Designing a helical minibinder against ribosomal protein bL21

The chemical problem at this site is to cover exposed hydrophobic side chains, on β-strands and a neighbouring loop, while accommodating the positive charges and polar backbone groups beside them. The target is bL21, a protein of the bacterial large ribosomal subunit, and the binder has 87 residues. All structures and binding effects here come from a computational model, and none is measured.

Target sequence: MFAIVKTGGKQYRVEPGLKLRVEKLAAEPGSQVELPVLLLGGEGTRVGTPFVEGAKVVAEVLAHGRGKKITISKFKAKVQYRRKKGHRQPYTEILIKEIQG

Starting binder sequence: DRELLRLLREARRVAERIYNYHERGDRRRKRRAVRVFRRLMDRVMRRASPQIREVVENTLKLVDMEKLDYVKTYVVAIEILVEEEAQ

In silico complex, binder last:
């Protein structure tokens, strides 16, 4: 069984045991979150309008991070980064525990 | 099926246009974009598996229900399913 979930404006195909990076969530590492389900697949298909009622994906928050690295070790005396700011992509790593529905 | 994915990527762009025109109140351009979207989905339907066709039908229902912020969402979901079938 798999699900397609929506979180942070993006869609992800998930199944129990999968680790993946999603748009940053507010929840603390070690806590659990529930993700809304757009569809369930495997044997038969259940499709939401837009969400499948009574379905949810339970995931554990593992860590938060940012995708963009800034090379600061080479300190420029002048700080003229006209385009570097705003390129850090916050993310949350989650572990899919269970698909309920 | 590369043609199926091509149609879906075009449909995703059209779905974005539908939402944007709707948010701006541009009813004429919204209606035109919806017609383009329906033609693309018809072409997808002719090539798609039965499972994919069920999701496409649901996506068209979302258009009818004016849940336009979820139309692109479901086009992306269909792309994911098609990519899985290709493996």

The binder's third helix lies along the target loop from T45 to F51. Its fourth helix reaches from that loop across the strands, which present hydrophobic F2, I4, L38 and L39 next to polar K6, Q11 and R13. Each design is compared with the baseline, the best sequence so far, and mutated positions always belong to the binder.

The first design changes L to V at position 81 and scores far below the baseline. In the fourth helix, leucine packs against the target's F2, I4 and L39, whereas valine reaches only F2. Binder A77 also loses the target's I4, and I80 loses Q11. This hydrophobic patch seems to need the longer side chain.

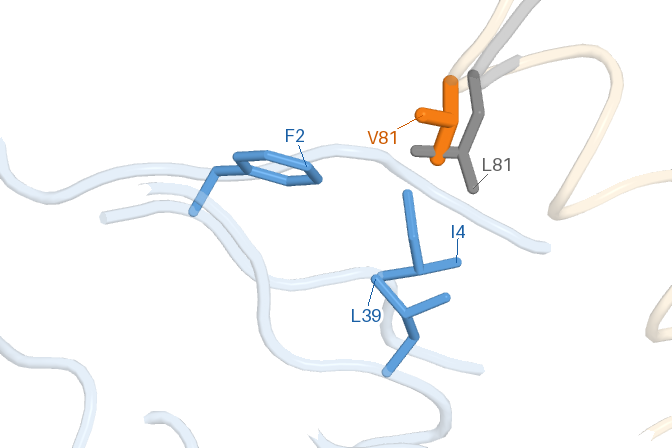
L to V at position 81 beside target F2, I4 and L39, with the old side chain gray, the new one orange and target residues blue. In every panel, a dashed line is a polar contact in that particular model; a bond that most other predictions lack is treated as absent in the text.

Combining R to V at position 53, Y to N at position 70 and Y to A at position 74 is predicted to be strongly deleterious. R53 has no stable target contact, but Y70 rests on the target's P50 and F51, and Y74 on L38, V47 and P50. The model cannot place the variant reliably. Losing two rings is a plausible cause, though the mutations are not separated here.

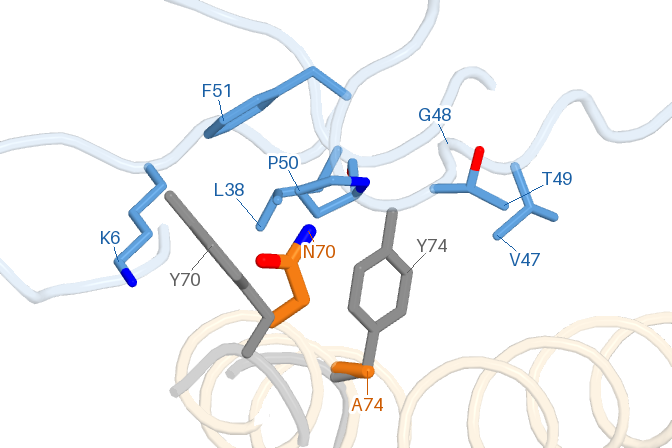
Y to N at position 70 and Y to A at position 74, overlaid on the earlier pose near target L38, V47, P50 and F51.

On its own, Y to Q at position 70 scores far below the baseline, and the binder's placement is again uncertain. Aromatic rings stack well against proline and phenylalanine, and a flexible amide is probably a poor substitute on the target's P50 and F51.

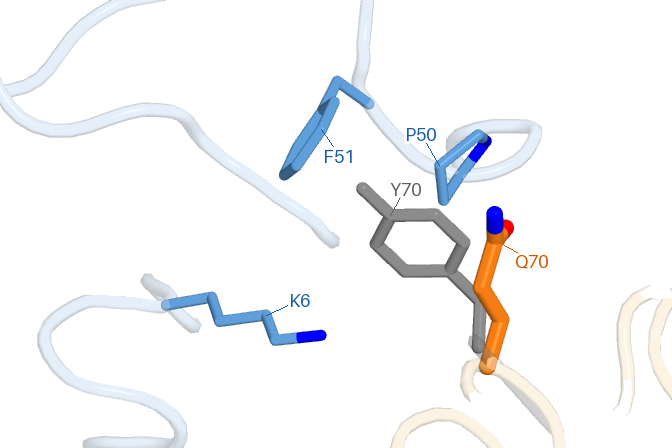
Y to Q at position 70 near target K6, P50 and F51.

Next, V to M at position 76 scores below the baseline. Valine touches the target's Q11, while methionine keeps no consistent contact, and binder I80 loses its packing on the target's I4. A compact side chain may sit better at this edge of the fourth helix.

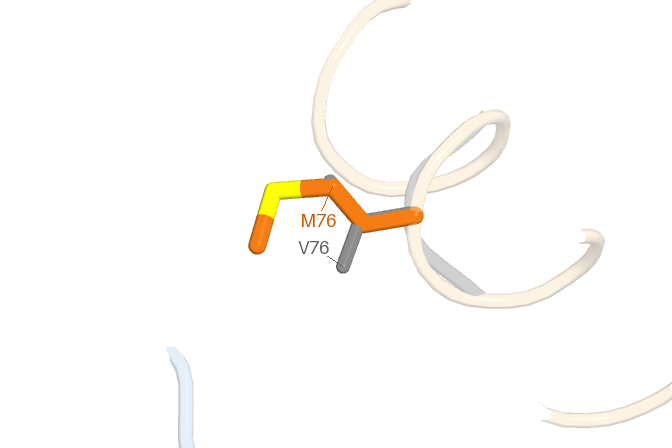
V to M at position 76, with the old binder overlaid on the new pose and no target residue near enough to show.

Changing V to D at position 55 is predicted to be highly deleterious. From the third helix, valine packs on the target's L39 and V47, and with aspartate no dependable pose emerges. A carboxylate there would likely give up water without gaining a polar partner.

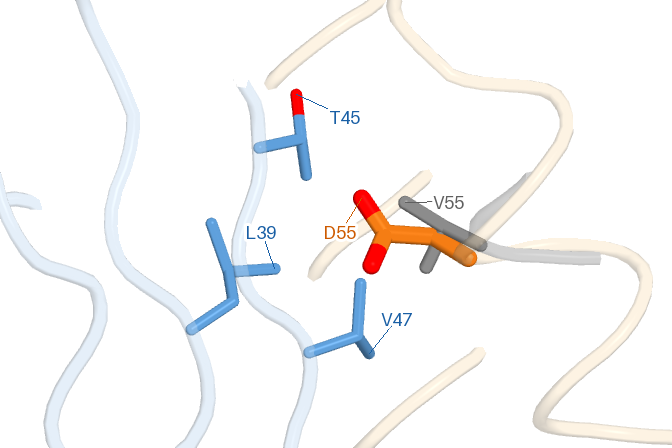
V to D at position 55, overlaid on the earlier pose near target L39, T45 and V47.

A design with Q to K at position 51, Y to Q at position 70 and A to V at position 77 falls far below the baseline. The original residues hydrogen-bond to the target's T45, cover P50 and F51, and touch I4, respectively; the variant's pose is unresolved. Glutamine at 70 is already costly alone, so we learn little about the other two.

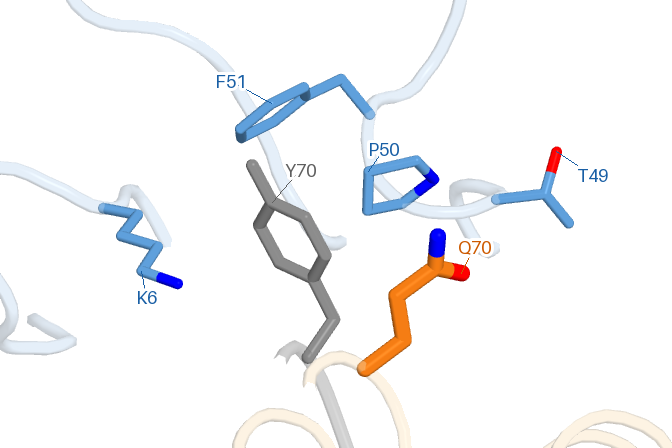
Y to Q at position 70 near target K6, T49, P50 and F51.

Substituting E to D at position 84 is predicted to be beneficial, and this becomes the baseline. Both acids, near the end of the fourth helix, pack against the target's R13 and form a salt bridge with it. The shorter one may pay less to hold still, but the contacts themselves do not explain the gain.

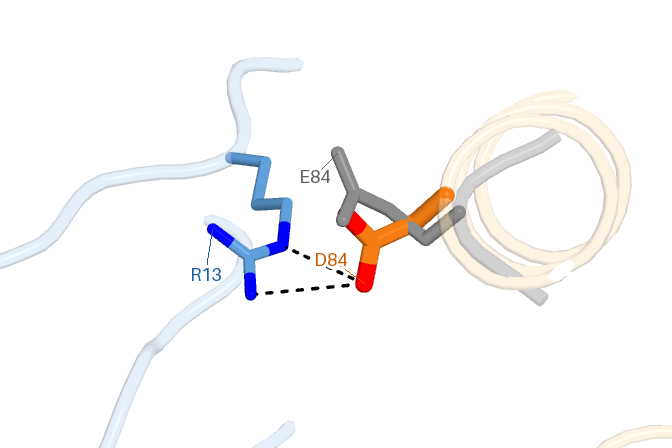
E to D at position 84 beside target R13.

Together, K to F at position 67, Y to F at position 74 and I to V at position 80 score far below the new baseline. In the loop between the helices, F67 only grazes the target's T49, losing lysine's hydrogen bond to that backbone. F74 keeps its packing without tyrosine's hydrogen bonds. V80 retains the target's I4 and R13 but loses Q11, as does the backbone of binder T73. This design cannot say which loss matters.

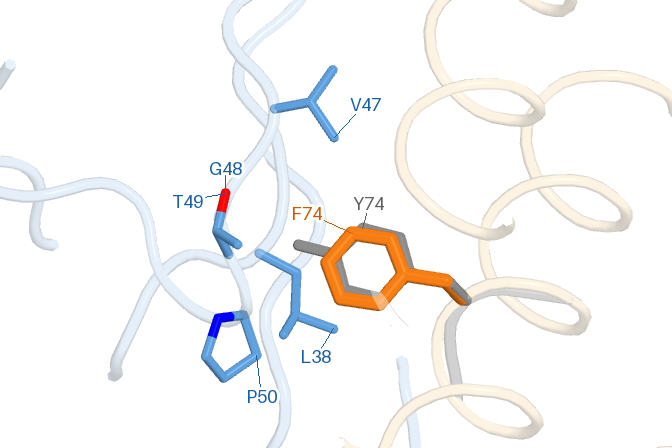
Y to F at position 74 among target L38, V47, G48, T49 and P50.

Another combination, Q to E at position 51, E to D at position 54 and Y to R at position 74, is predicted to be strongly deleterious. Q51 and E54 contact the target's T45 in the baseline, and the variant cannot be positioned with confidence. Arginine facing the target's hydrophobic L38, V47 and P50 is a reasonable suspect, though it is not isolated.

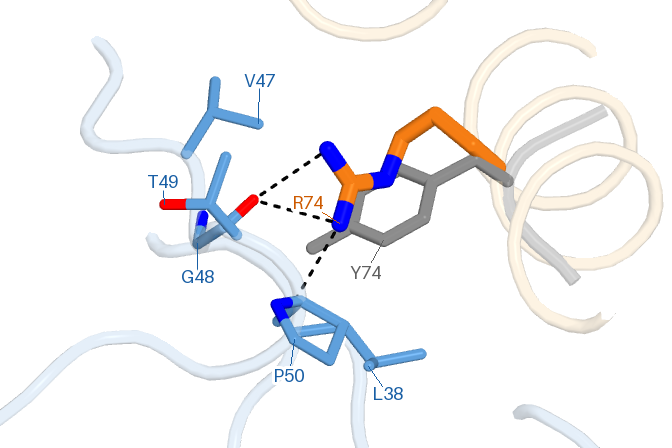
Y to R at position 74 among target L38, V47, G48, T49 and P50.

Alone, Y to A at position 74 scores far below the baseline, with no reliable pose. A methyl group presumably leaves empty the space that the ring fills between the target's L38, V47 and P50.

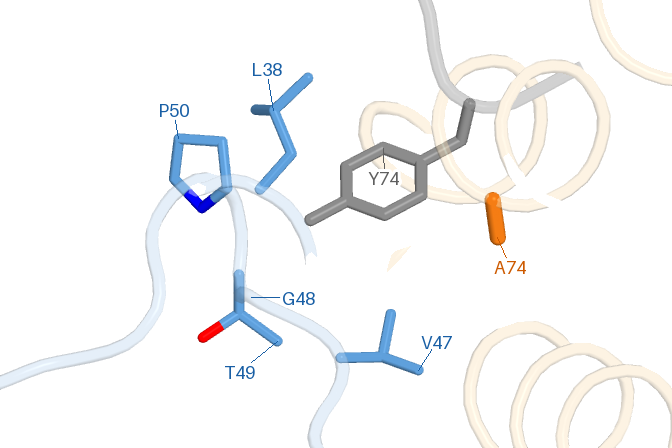
Y to A at position 74 among target L38, V47, G48, T49 and P50.

The mutation L to Y at position 62 also scores far below the baseline. Leucine in the third helix rests on the target's T49, and with tyrosine the arrangement becomes uncertain. The larger, rigid ring may not fit against this loop.

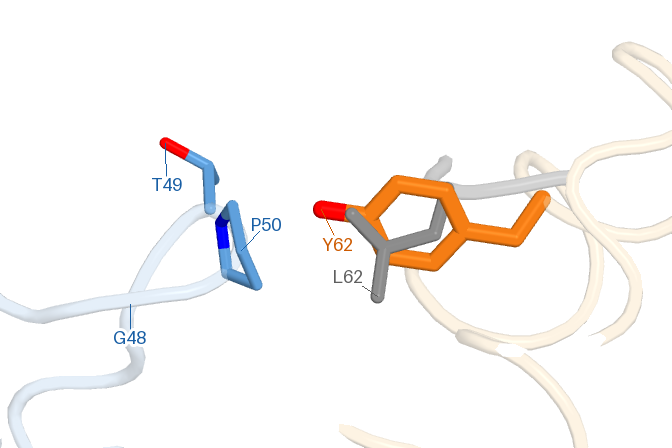
L to Y at position 62 near target G48, T49 and P50.

By itself, Y to F at position 74 scores above the baseline and is carried forward. The ring still packs on the target's L38, V47 and P50, while the hydrogen bonds to the backbone of L38, G48 and P50 disappear. Those bonds may not repay the cost of burying a hydroxyl. The earlier drop with this mutation therefore probably involves positions 67 or 80.

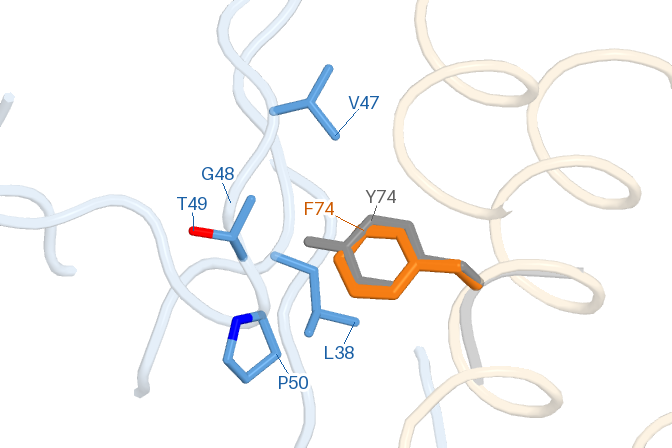
Y to F at position 74, made singly, among target L38, V47, G48, T49 and P50.

Going from F to E at position 74 is predicted to be highly deleterious, and the model finds no convincing pose. Glutamate removes the ring from the target's L38, V47 and P50 and offers a charge instead, a likely mismatch for this pocket.

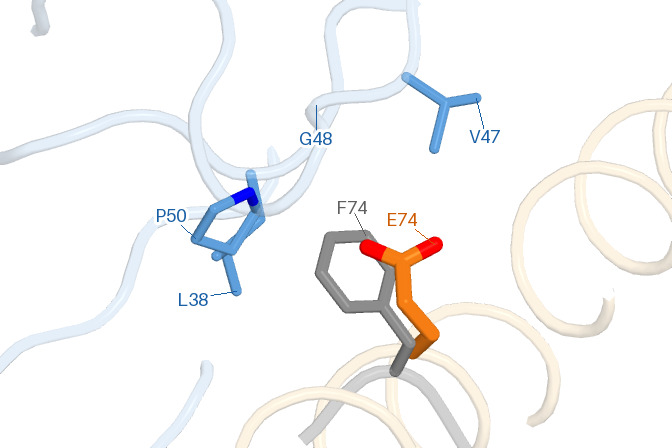
F to E at position 74 among target L38, V47, G48 and P50.

The change T to S at position 73 is predicted to be neutral, so threonine stays. Serine in the fourth helix still hydrogen-bonds to the target's K6 and Q11 but no longer packs on K6 or L38. Among other shifts, the backbone of binder D69 gains a hydrogen bond to the target's K6. Polar pairing seems to matter more here than the methyl group.

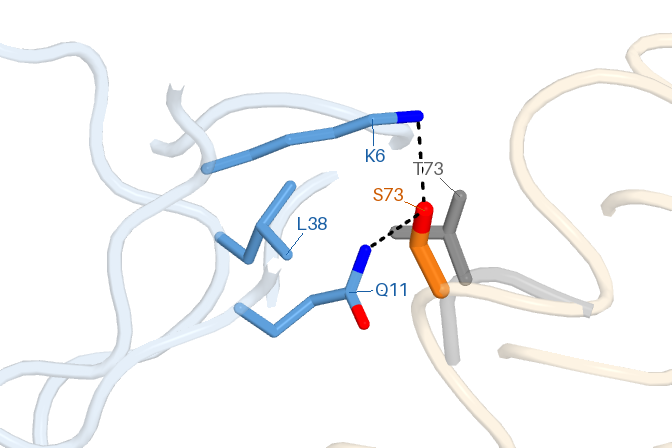
T to S at position 73 beside target K6, Q11 and L38.

With L to A at position 81, the design scores far below the baseline. Leucine's contacts with the target's F2 and I4 vanish, and binder T73 and E54 lose contacts too. As with valine, shortening this side chain appears to loosen the wider interface.

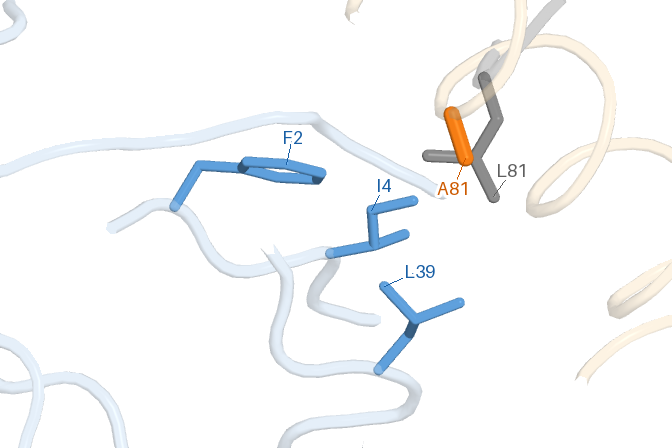
L to A at position 81 near target F2, I4 and L39.

The combination of R to Y at position 27, E to L at position 54 and T to D at position 73 scores above the baseline, and all three are kept. Position 27 makes no lasting target contact either way, and L54 packs on the target's T45 as glutamate does. D73 keeps threonine's packing, hydrogen-bonds to the target's Q11 and forms a salt bridge with K6. Binder Q51 gains packing on the target's T45, while I80 loses Q11. The salt bridge is an attractive explanation, but no mutation can be credited individually.

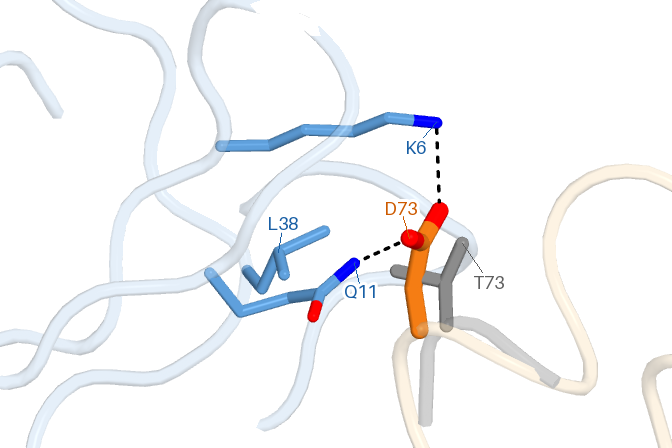
T to D at position 73 beside target K6, Q11 and L38.

Introducing V to E at position 36 scores about level with the baseline and is not retained. Neither side chain, on the second helix, engages the target, which fits the lack of effect.

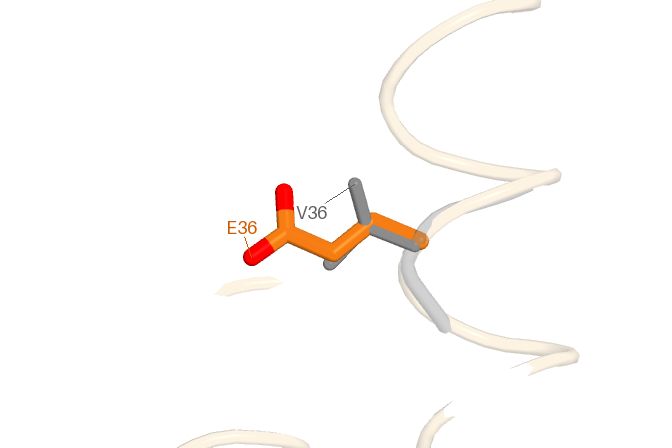
V to E at position 36, with no target residue near enough to show.

Replacing N with H at position 58 is predicted to be deleterious. Histidine in the third helix preserves asparagine's packing on the target's V47 and its hydrogen bond to the G48 backbone, and adds packing on G48 and T49. Binder I80 also regains the target's Q11. These extra contacts leave the decline unexplained, though the ring may crowd the loop.

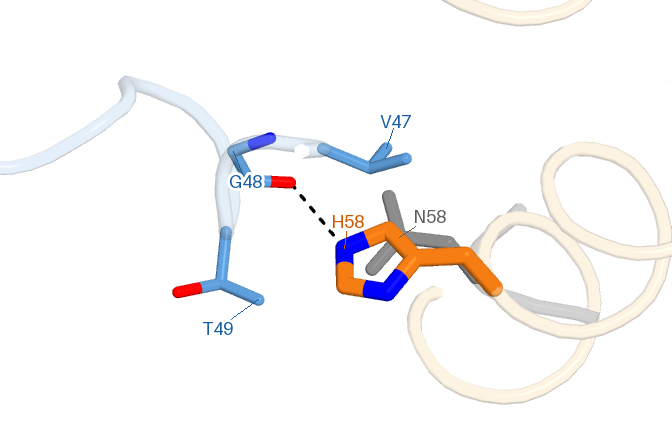
N to H at position 58 beside target V47, G48 and T49.

The best design overall carries Y27, L54, D73, F74 and D84. It scores far above the starting binder, and its interface is predicted with confidence.

Final binder sequence: DRELLRLLREARRVAERIYNYHERGDYRRKRRAVRVFRRLMDRVMRRASPQIRLVVENTLKLVDMEKLDYVKDFVVAIEILVEDEAQ

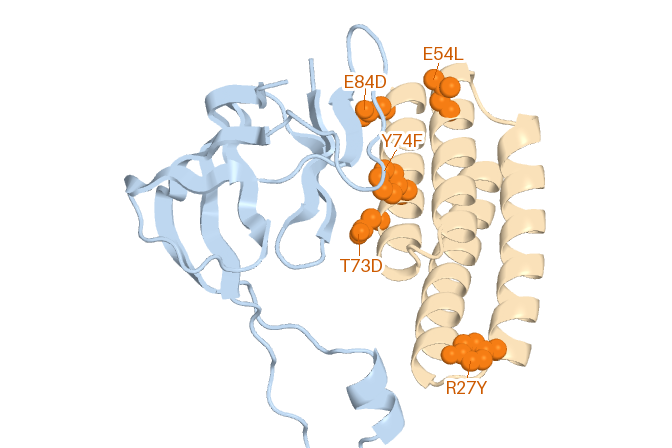
The final complex, with the target pale blue, the binder pale orange and side chains that differ from the start as orange spheres.

The predictions favor a hydrophobic centre with acids at its edge. On the binder, that means an aromatic ring at 70 for the target's P50 and F51, phenylalanine at 74 among L38, V47 and P50, valine at 55 on L39 and V47, and leucine at 81 to span F2, I4 and L39. Aspartate at 84 pairs with the target's R13, and a small polar residue at 73 serves K6 and Q11, with aspartate supported only in combination. The predictions argue against putting charge at 55 or 74, removing the ring at 70 or 74, shortening 81, or enlarging N58, L62 or V76, even where a larger residue makes more contacts.